The target is a condensation domain-containing protein from Streptomyces, and the sequence used here may be a single domain of it.

Target sequence: MFGGLGALPRPGDFGEPDVRYLPLPLGDAVRIRENMAGERKWRFGARPVIRALTYGVRPPDTDGLLTMHVSWTEPVVDEPLEQIVDRIAATLSL

The site consists mainly of strands, including Asp18 to Pro23, Asp28 to Val30, Ile32, Glu34 and Gly56 to Arg58. Loops contribute Phe14 to Pro17 and Leu65. The binder is a 122-residue nanobody, numbered sequentially rather than by an antibody scheme.

Starting binder sequence: QVQLVESGGGSAQPGGSLRLSCAVSGSTAPYLYAGWFRQAPGKQRELVARIIPFVGRTNYADSVKGRFTISRDNGWNTVYLQSNSLKPEDSAVYYCNVKLYDGDYPDSYYYWGQGTQVTVSS

This is the structural model for those sequences.
């Protein structure tokens, strides 16, 4: 039986982020694209929508986690900003 | 194949606690994502808690922050929801879901359990 696949939140909503595994030159990584609402402790009216893209990378031979996190508020820059961040992630090396 | 079975539901008094478990069988692959959702009668299914283990992040619905805790076992067999300070509005069917690191299906869909009922009496 279907377990509610069609009812899941859209990618980038607070509920279900768009999480993808991918290998990068620097190591195994996940790409997380999400929109976050109201994380700040401001209590003034509507919560702001924070758009975010995070790469988490685990280089081989270490037990560390390298993260690159970019956030923004203007939806019009989603695509160009994501493309820039994706390119940076794809070219990172040690 | 991969199956998720929730357990640990039941009846509780207001202010009580329940520990929900989601057993993942048919795979020991790490999770890219695990979550707990709930659905009360006449309402839409809503997120309760989620975890993205690769980056060590957790998130909670505002209605449960400080009361509920999502976790998992080291063997990737079980996802937990520790539900404290229960209120009548927490009554719902609780569902878990996971997205696995299945190397054969890197963008595969989420697996869902069948649900466990939580009832908090007044």
């Amino acid at each position: 039986m279907f377990g509610g696949l069609g009812a899941l939140p859209r990618p980038g909503d607070f509920g279900e982020p768009d999480v993808r595994y991918l290998p990068l030159p620097l190591g195994d990584a996940v790409r997380i694209r999400e929109n976050m609402a109201g994380e700040r402790k401001w209590r003034f009216g509507a919560r702001p929508v924070i758009r975010a893209l995070t790469y988490g990378v685990r280089p081989p031979d270490t037990d560390g986690l390298l993260t690159m996190h970019v956030s923004w508020t203007e939806p019009v820059v989603d695509e160009p900003l994501e493309q820039i961040v994706d390119r940076i992630a794809a070219t990172l090396s040690l | 194949q991969v199956q998720l079975v929730e357990s640990g539901g039941g009846s509780a008094q207001p202010g009580g606690s329940l520990r929900l478990s989601c057993a993942v069988s048919g795979s020991t692959a790490p999770y890219l994502y695990a979550g707990w959702f709930r659905q009360a009668p006449g309402k839409q299914r809503e997120l309760v808690a989620r975890i993205i283990p690769f980056v060590g992040r957790t998130n909670y619905a505002d209605s449960v922050k400080g009361r509920f805790t999502i976790s998992r076992d080291n063997g990737w067999n079980t996802v937990y929801l520790q539900s404290n300070s229960l209120k009548p509005e927490d009554s719902a069917v609780y569902y878990c879901n996971v997205k696995l690191y299945d190397g054969d299906y890197p963008d595969s869909y989420y697996y869902w359990g069948q649900g466990t009922q939580v009832t908090v009496s007044s």

Initially, the binder's CDR1 loop meets target Gly15, Pro17 and Tyr21. CDR2 covers the surface around target Val30, Ile32 and Glu34, while CDR3 reaches target Glu16 and Val19 to Tyr21. All structures and outcomes are computed predictions, not laboratory measurements. Each variant carries substitutions in the template, meaning the best binder design so far.

## Variant 1: positions 32, 33 and 54

The variant combining Leu32 to Tyr, Tyr33 to Leu and Phe54 to Val is predicted to be a far weaker binder than the template. Originally, Leu32 rests against target Tyr21, Tyr33 hydrogen-bonds to the target's Gly15 backbone, and Phe54 lies against target Asp28 to Val30 and Arg58. The variant has no reliable placement, and the loss cannot be assigned to any one substitution.

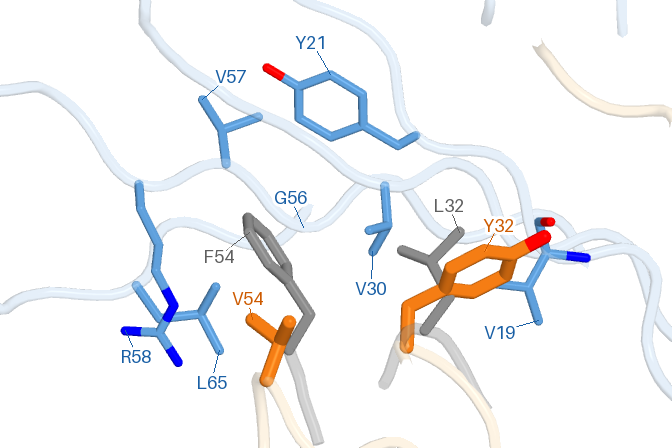
Phe54 to Val and Leu32 to Tyr are overlaid on the template's pose near target Tyr21, Val30 and Arg58, with old side chains gray, new ones orange and target residues blue. These views use one predicted model apiece and draw its polar contacts as dashes; the description keeps to bonds found in a majority of the models.

## Variant 2: position 55

In terms of predicted binding, Val55 to Ile is neither a gain nor a loss. Although the pose shifts, both side chains touch target Ile32 and Leu65, suggesting that this hydrophobic patch accepts either size. The template keeps valine.

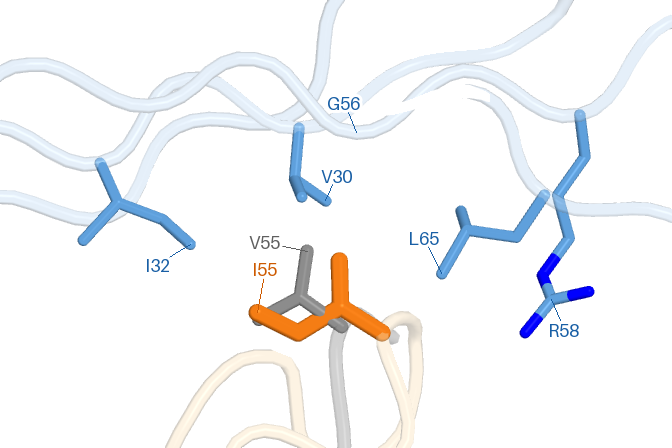
Val55 to Ile is shown with target Val30, Ile32 and Leu65.

## Variant 3: position 52

If Ile52 is changed to Pro, binding is expected to be much poorer. Isoleucine sits against target Val19 and Ile32, whereas the proline variant cannot be placed with confidence. Proline may reduce that nonpolar contact or distort the CDR2 backbone.

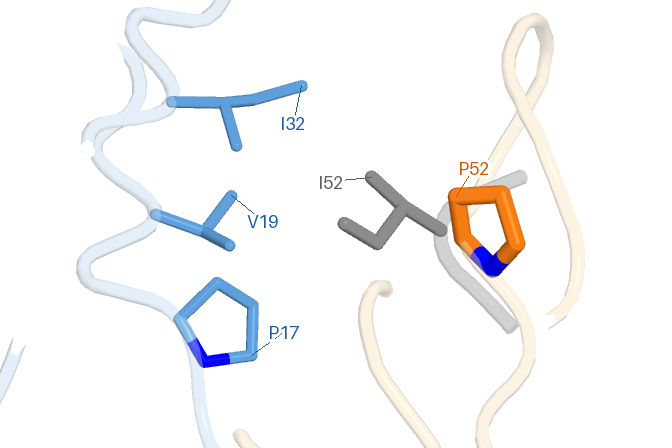
Ile52 to Pro is overlaid on the template's pose near target Pro17, Val19 and Ile32.

## Variant 4: positions 33, 54 and 55

Set against the template, the variant with Tyr33 to Leu, Phe54 to Val and Val55 to Ile is a far weaker predicted binder. Its pose is uncertain. Since Ile55 alone is tolerated, the likelier cause is the removal of one or both aromatic rings, which cover target Pro17 and the patch around target Val30.

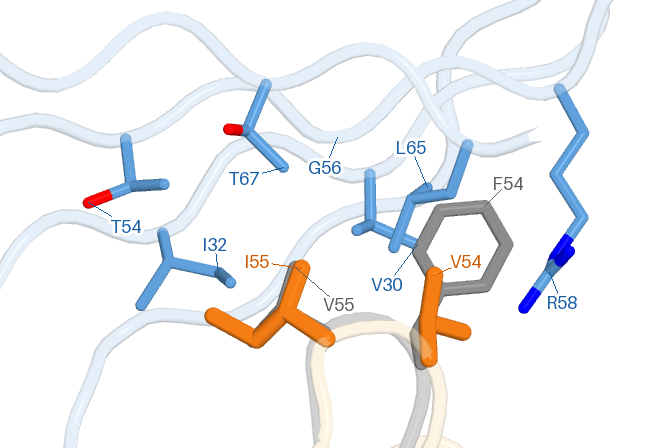
Phe54 to Val and Val55 to Ile appear beside target Val30, Ile32, Arg58 and Leu65.

## Variant 5: position 54

For modelled binding, Phe54 to His is a large step backward. No dependable pose replaces the phenylalanine's fit against target Asp28 to Val30 and Arg58. Histidine is aromatic but smaller and more polar, so a ring alone appears insufficient here.

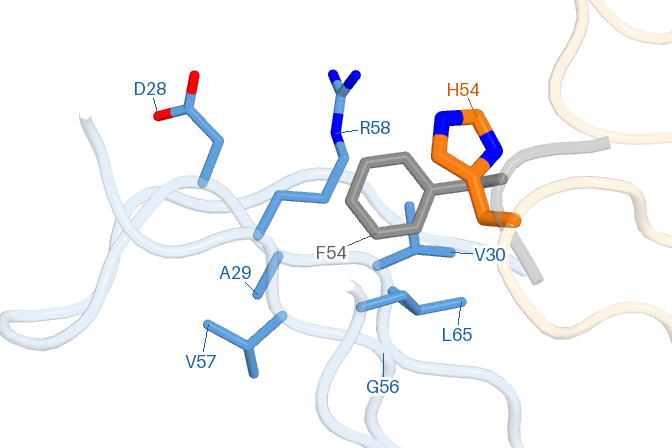
Phe54 to His is shown with target Asp28, Ala29, Val30 and Arg58.

## Variant 6: position 32

With Leu32 to Phe, binding is predicted to be much poorer. Leucine contacts target Tyr21, but the variant finds no well-defined binding mode. A rigid, larger ring may not fit beside that tyrosine, despite being hydrophobic.

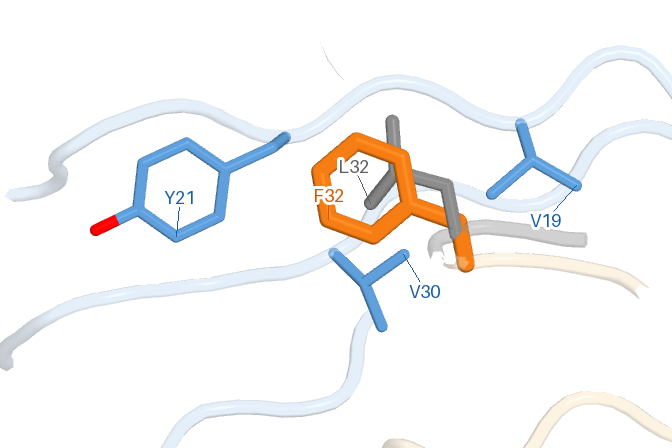
Leu32 to Phe appears with target Val19, Tyr21 and Val30.

## Variant 7: position 101

The Tyr101 to Trp variant is computed to bind about as well as the template. Either ring leans on target Tyr21, and the larger surface apparently adds little. Tyrosine is retained.

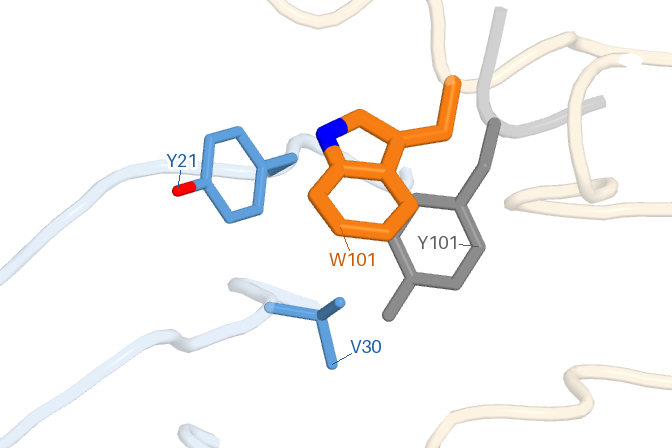
Tyr101 to Trp is shown beside target Tyr21 and Val30.

## Variant 8: positions 54, 108 and 110

In predicted binding, combining Phe54 to Val, Ser108 to Asn and Tyr110 to Lys is a major setback. In the template, Ser108 has no stable target contact, while Tyr110 touches and hydrogen-bonds to target Glu16. The variant has no trustworthy pose. Loss of the Phe54 ring is a plausible cause, but it is not isolated.

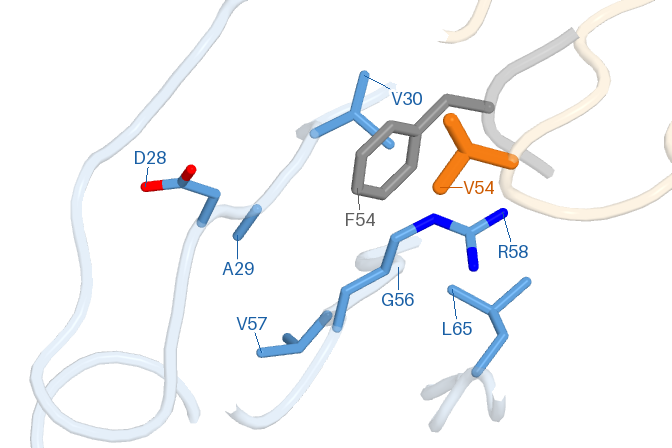
Phe54 to Val is drawn with target Asp28, Ala29, Val30 and Arg58.

## Variant 9: position 52

If Ile52 is changed to Arg, much poorer binding is expected. A long, charged side chain replaces the one touching target Val19 and Ile32, and no reliable complex emerges. Together with the proline result, this suggests a need for isoleucine's nonpolar shape.

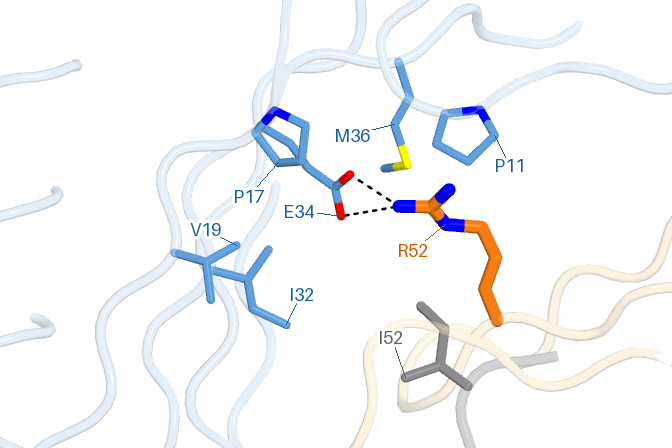
Ile52 to Arg appears near target Pro17, Val19, Ile32 and Glu34.

## Variant 10: position 32

The Leu32 to Met variant is a weaker predicted binder than the template. Methionine keeps the contact with target Tyr21 and also reaches target Val19, so the contacts do not explain the decline. Its greater flexibility may carry a cost.

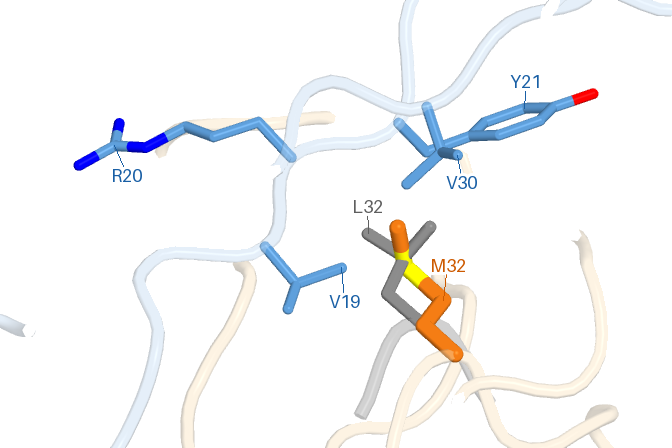
Leu32 to Met is shown with target Val19, Arg20 and Tyr21.

## Variant 11: position 50

In terms of predicted binding, Arg50 to Asn is an improvement over the template. Arginine lies against target Pro17 and forms a salt bridge with target Glu34, whereas asparagine only grazes Pro17. These lost contacts do not explain the gain, though removing a bulky, charged group may ease crowding or the cost of shedding water. This variant becomes the template.

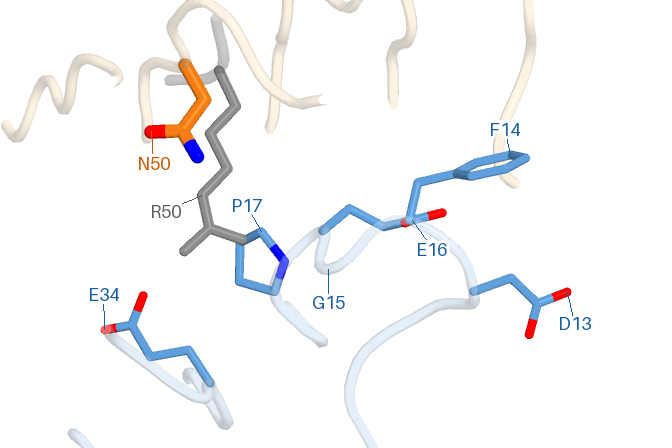
Arg50 to Asn is drawn with target Phe14 to Pro17 and Glu34.

## Variant 12: position 56

If binder Gly56 is changed to Asp, binding is expected to be comparable. Glycine has no steady partner, while aspartate forms a salt bridge with target Arg58, and binder Tyr110 gains a hydrogen bond to the target's Val19 backbone. Desolvation or loop strain may offset these additions. The substitution is not kept.

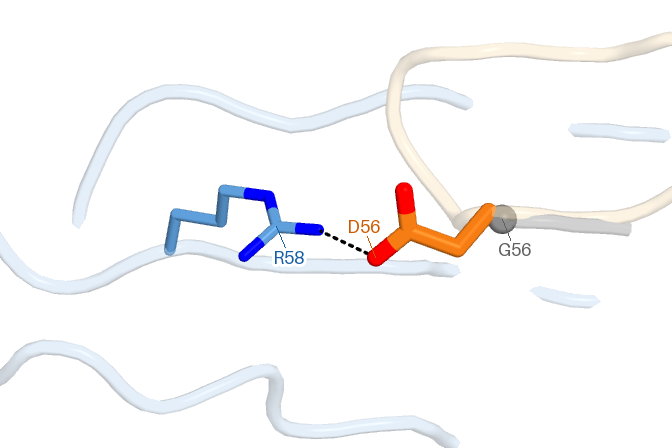
Gly56 to Asp is shown beside target Arg58.

## Variant 13: position 105

Set against the template, the Tyr105 to Phe variant is an equivalent predicted binder. Tyrosine makes no persistent contact, and phenylalanine only brushes target Arg20, to which the backbone of binder Pro106 gains a hydrogen bond. The hydroxyl seems unimportant here, and the template is unchanged.

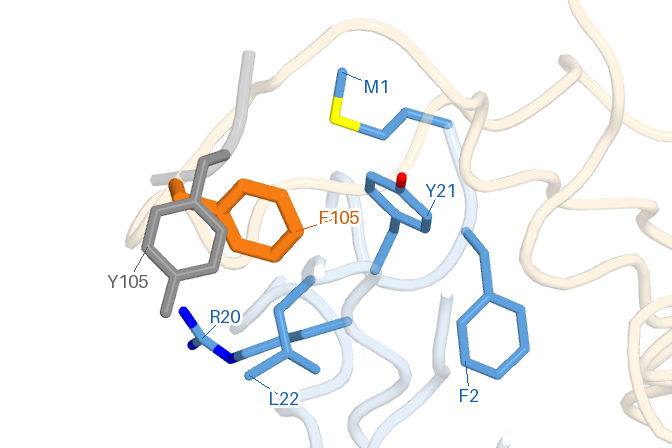
Tyr105 to Phe appears with target Arg20, Tyr21 and Leu22.

## Variant 14: positions 30, 54 and 110

For computed binding, Pro30 to Arg with Phe54 to Val and Tyr110 to Arg is a large step backward. Binder Pro30 has no regular target contact, while Tyr110 touches target Glu16 and hydrogen-bonds to the target's Pro17 backbone. The variant's placement is unresolved. Valine may be too small to replace Phe54, although the other substitutions could contribute.

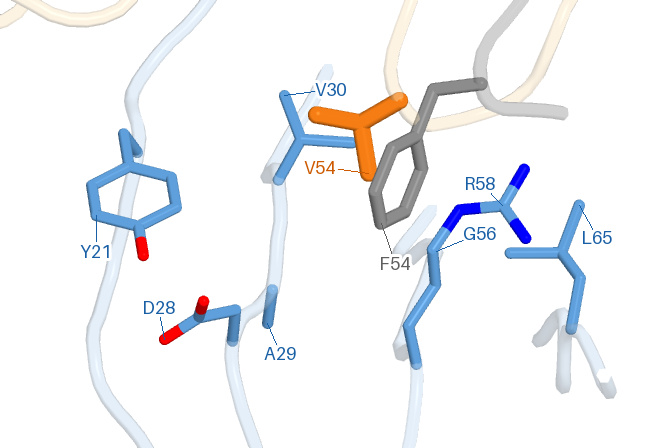
Phe54 to Val is shown near target Tyr21, Val30 and Arg58.

## Variant 15: positions 54, 105 and 108

With Phe54 to Val, Tyr105 to Thr and Ser108 to Glu, binding is predicted to be much poorer. No convincing pose results. Of the replaced residues, only Phe54 steadily contacts the target in the template, which again points to its ring without proving the case.

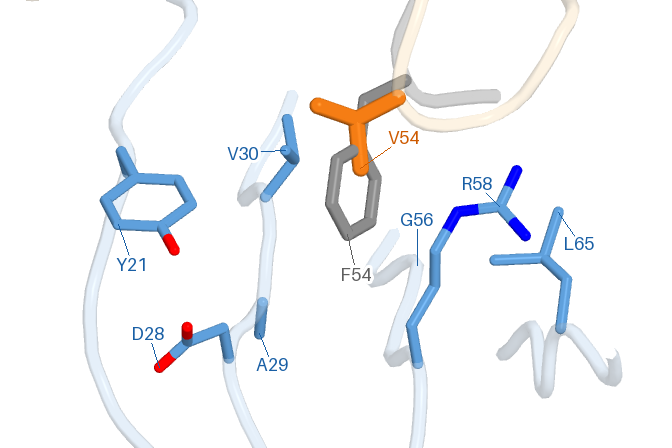
Phe54 to Val appears with target Asp28, Ala29, Val30 and Gly56.

## Variant 16: positions 55, 99 and 110

The variant combining Val55 to Ile, Lys99 to Val and Tyr110 to Arg is predicted to be a stronger binder than the template. Ile55 keeps the contacts with target Ile32 and Leu65. Lys99 hydrogen-bonds to the target's Val19 backbone but sits near the like charge of target Arg20, whereas valine is neutral and only skims Val19. Arg110 preserves the tyrosine's contacts with target Glu16 and Pro17, and brings positive charge near that glutamate.

Elsewhere, the binder gains hydrogen bonds from its Pro106 backbone to target Arg20 and from Ser108 to the target's Val19 backbone, and its Trp112 meets target Glu16. Binder Ile52 loses contact with target Val19, and binder Asp62 loses its salt bridge with target Arg47. Better charge matching may explain the gain, but no single substitution can be credited. All three enter the template.

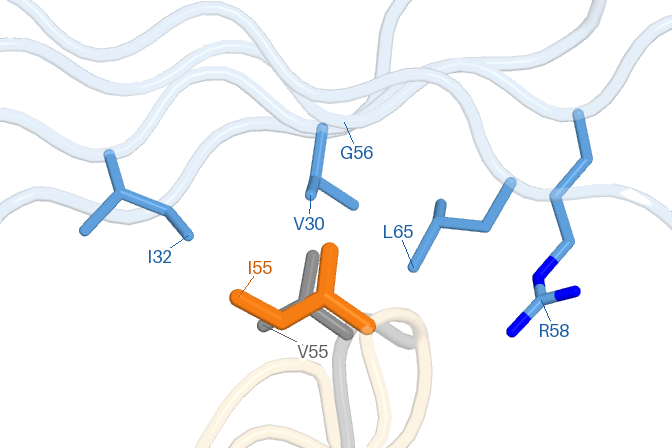
Val55 to Ile is drawn beside target Ile32, Arg58 and Leu65.

## Variant 17: position 108

In terms of modelled binding, Ser108 to Glu is a step backward from the new template. Serine's hydrogen bond to the target's Val19 backbone disappears, and glutamate finds no lasting partner. Binder Tyr105 and Pro106 also lose their contacts with target Leu22 and Arg20, respectively. The small hydroxyl side chain may help hold CDR3 along this strand.

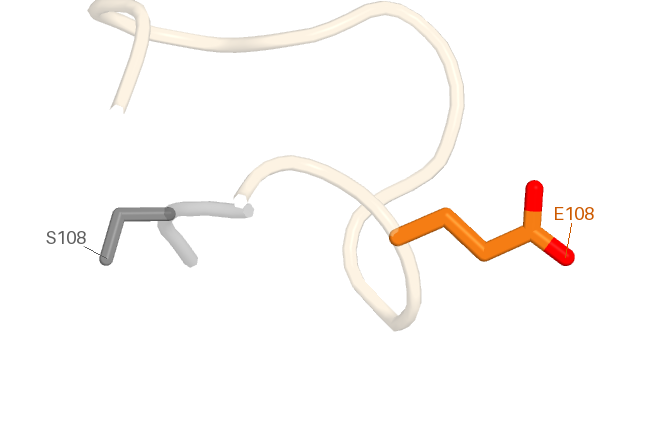
Ser108 to Glu is shown with the old binder overlaid on the new pose and no target residue close enough to draw.

## Variant 18: position 32

If Leu32 is changed to Gln, binding is expected to be much poorer. Leucine now spans target Val19, Arg20 and Tyr21, while glutamine touches only Tyr21. Binder Phe54 and Tyr105 gain contact with that tyrosine, but binder Pro106 loses its hydrogen bond to target Arg20. A polar amide probably suits this largely nonpolar contact poorly.

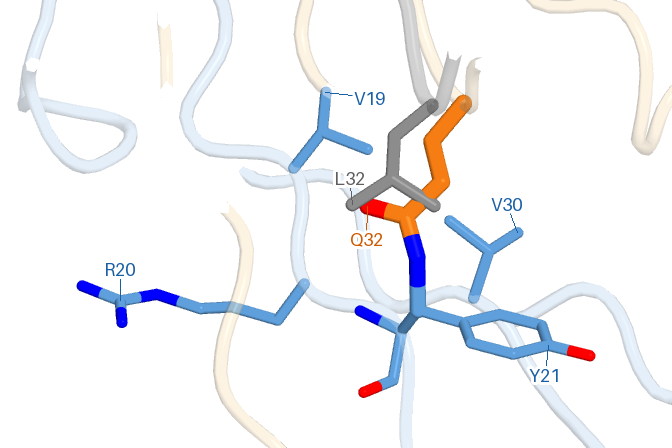
Leu32 to Gln appears beside target Val19, Arg20 and Tyr21.

## Variant 19: positions 32, 54 and 57

The variant with Leu32 to Gln, Phe54 to Lys and Arg57 to Tyr is a far weaker predicted binder than the template. It cannot be positioned reliably. Hydrophobic side chains become polar, and tyrosine cannot reproduce the salt bridge between binder Arg57 and target Glu34. Gln32 is very damaging alone, so the effects of the other substitutions remain unclear.

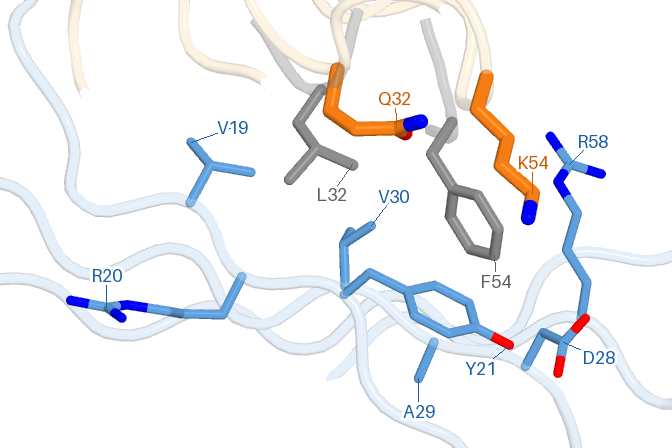
Phe54 to Lys and Leu32 to Gln are overlaid on the template's pose near target Tyr21, Val30 and Arg58.

## Final design and target preferences

The best design is variant 16, which carries Arg50 to Asn, Val55 to Ile, Lys99 to Val and Tyr110 to Arg. It is predicted to bind far better than the starting nanobody, and its interface is modelled with confidence.

Final binder sequence: QVQLVESGGGSAQPGGSLRLSCAVSGSTAPYLYAGWFRQAPGKQRELVANIIPFIGRTNYADSVKGRFTISRDNGWNTVYLQSNSLKPEDSAVYYCNVVLYDGDYPDSYRYWGQGTQVTVSS

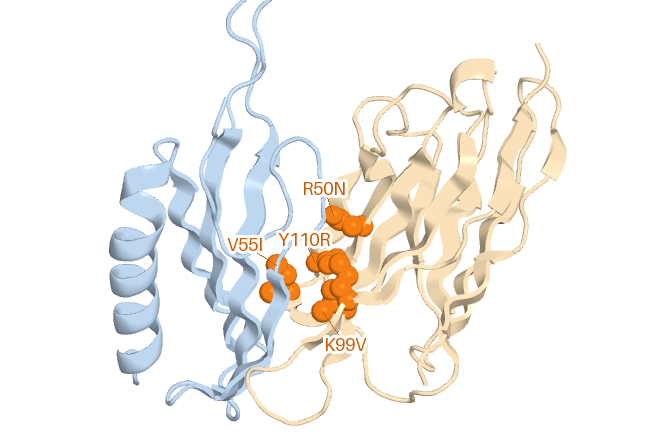
The whole final complex shows the target in pale blue, the binder in pale orange and side chains that differ from the start as orange spheres.

The predictions favor a closely fitted hydrophobic core on the binder: leucine at 32 against target Val19 to Tyr21, isoleucine at 52 against target Ile32, and phenylalanine at 54 against target Asp28 to Val30, Gly56 and Arg58. Binder positions 55 and 101 are more tolerant, accepting valine or isoleucine and tyrosine or tryptophan, respectively.

Around this core, the predictions favor asparagine over arginine at binder position 50, and serine over glutamate at 108 for hydrogen bonding to the target backbone. Neutral Val99 and positive Arg110 are favored as part of a combination. Binder Tyr33 against target Gly15 and Pro17, and the salt bridges from binder Arg45 and Arg57 to target Glu16 and Glu34, appear in the final interface but are not tested individually.

The main thing to avoid is replacing binder Leu32, Ile52 or Phe54, since every variant that does so has poorer predicted binding. Salt bridges alone are a weak guide: adding one at binder position 56 brings no predicted gain, while the favored substitution at 50 removes one.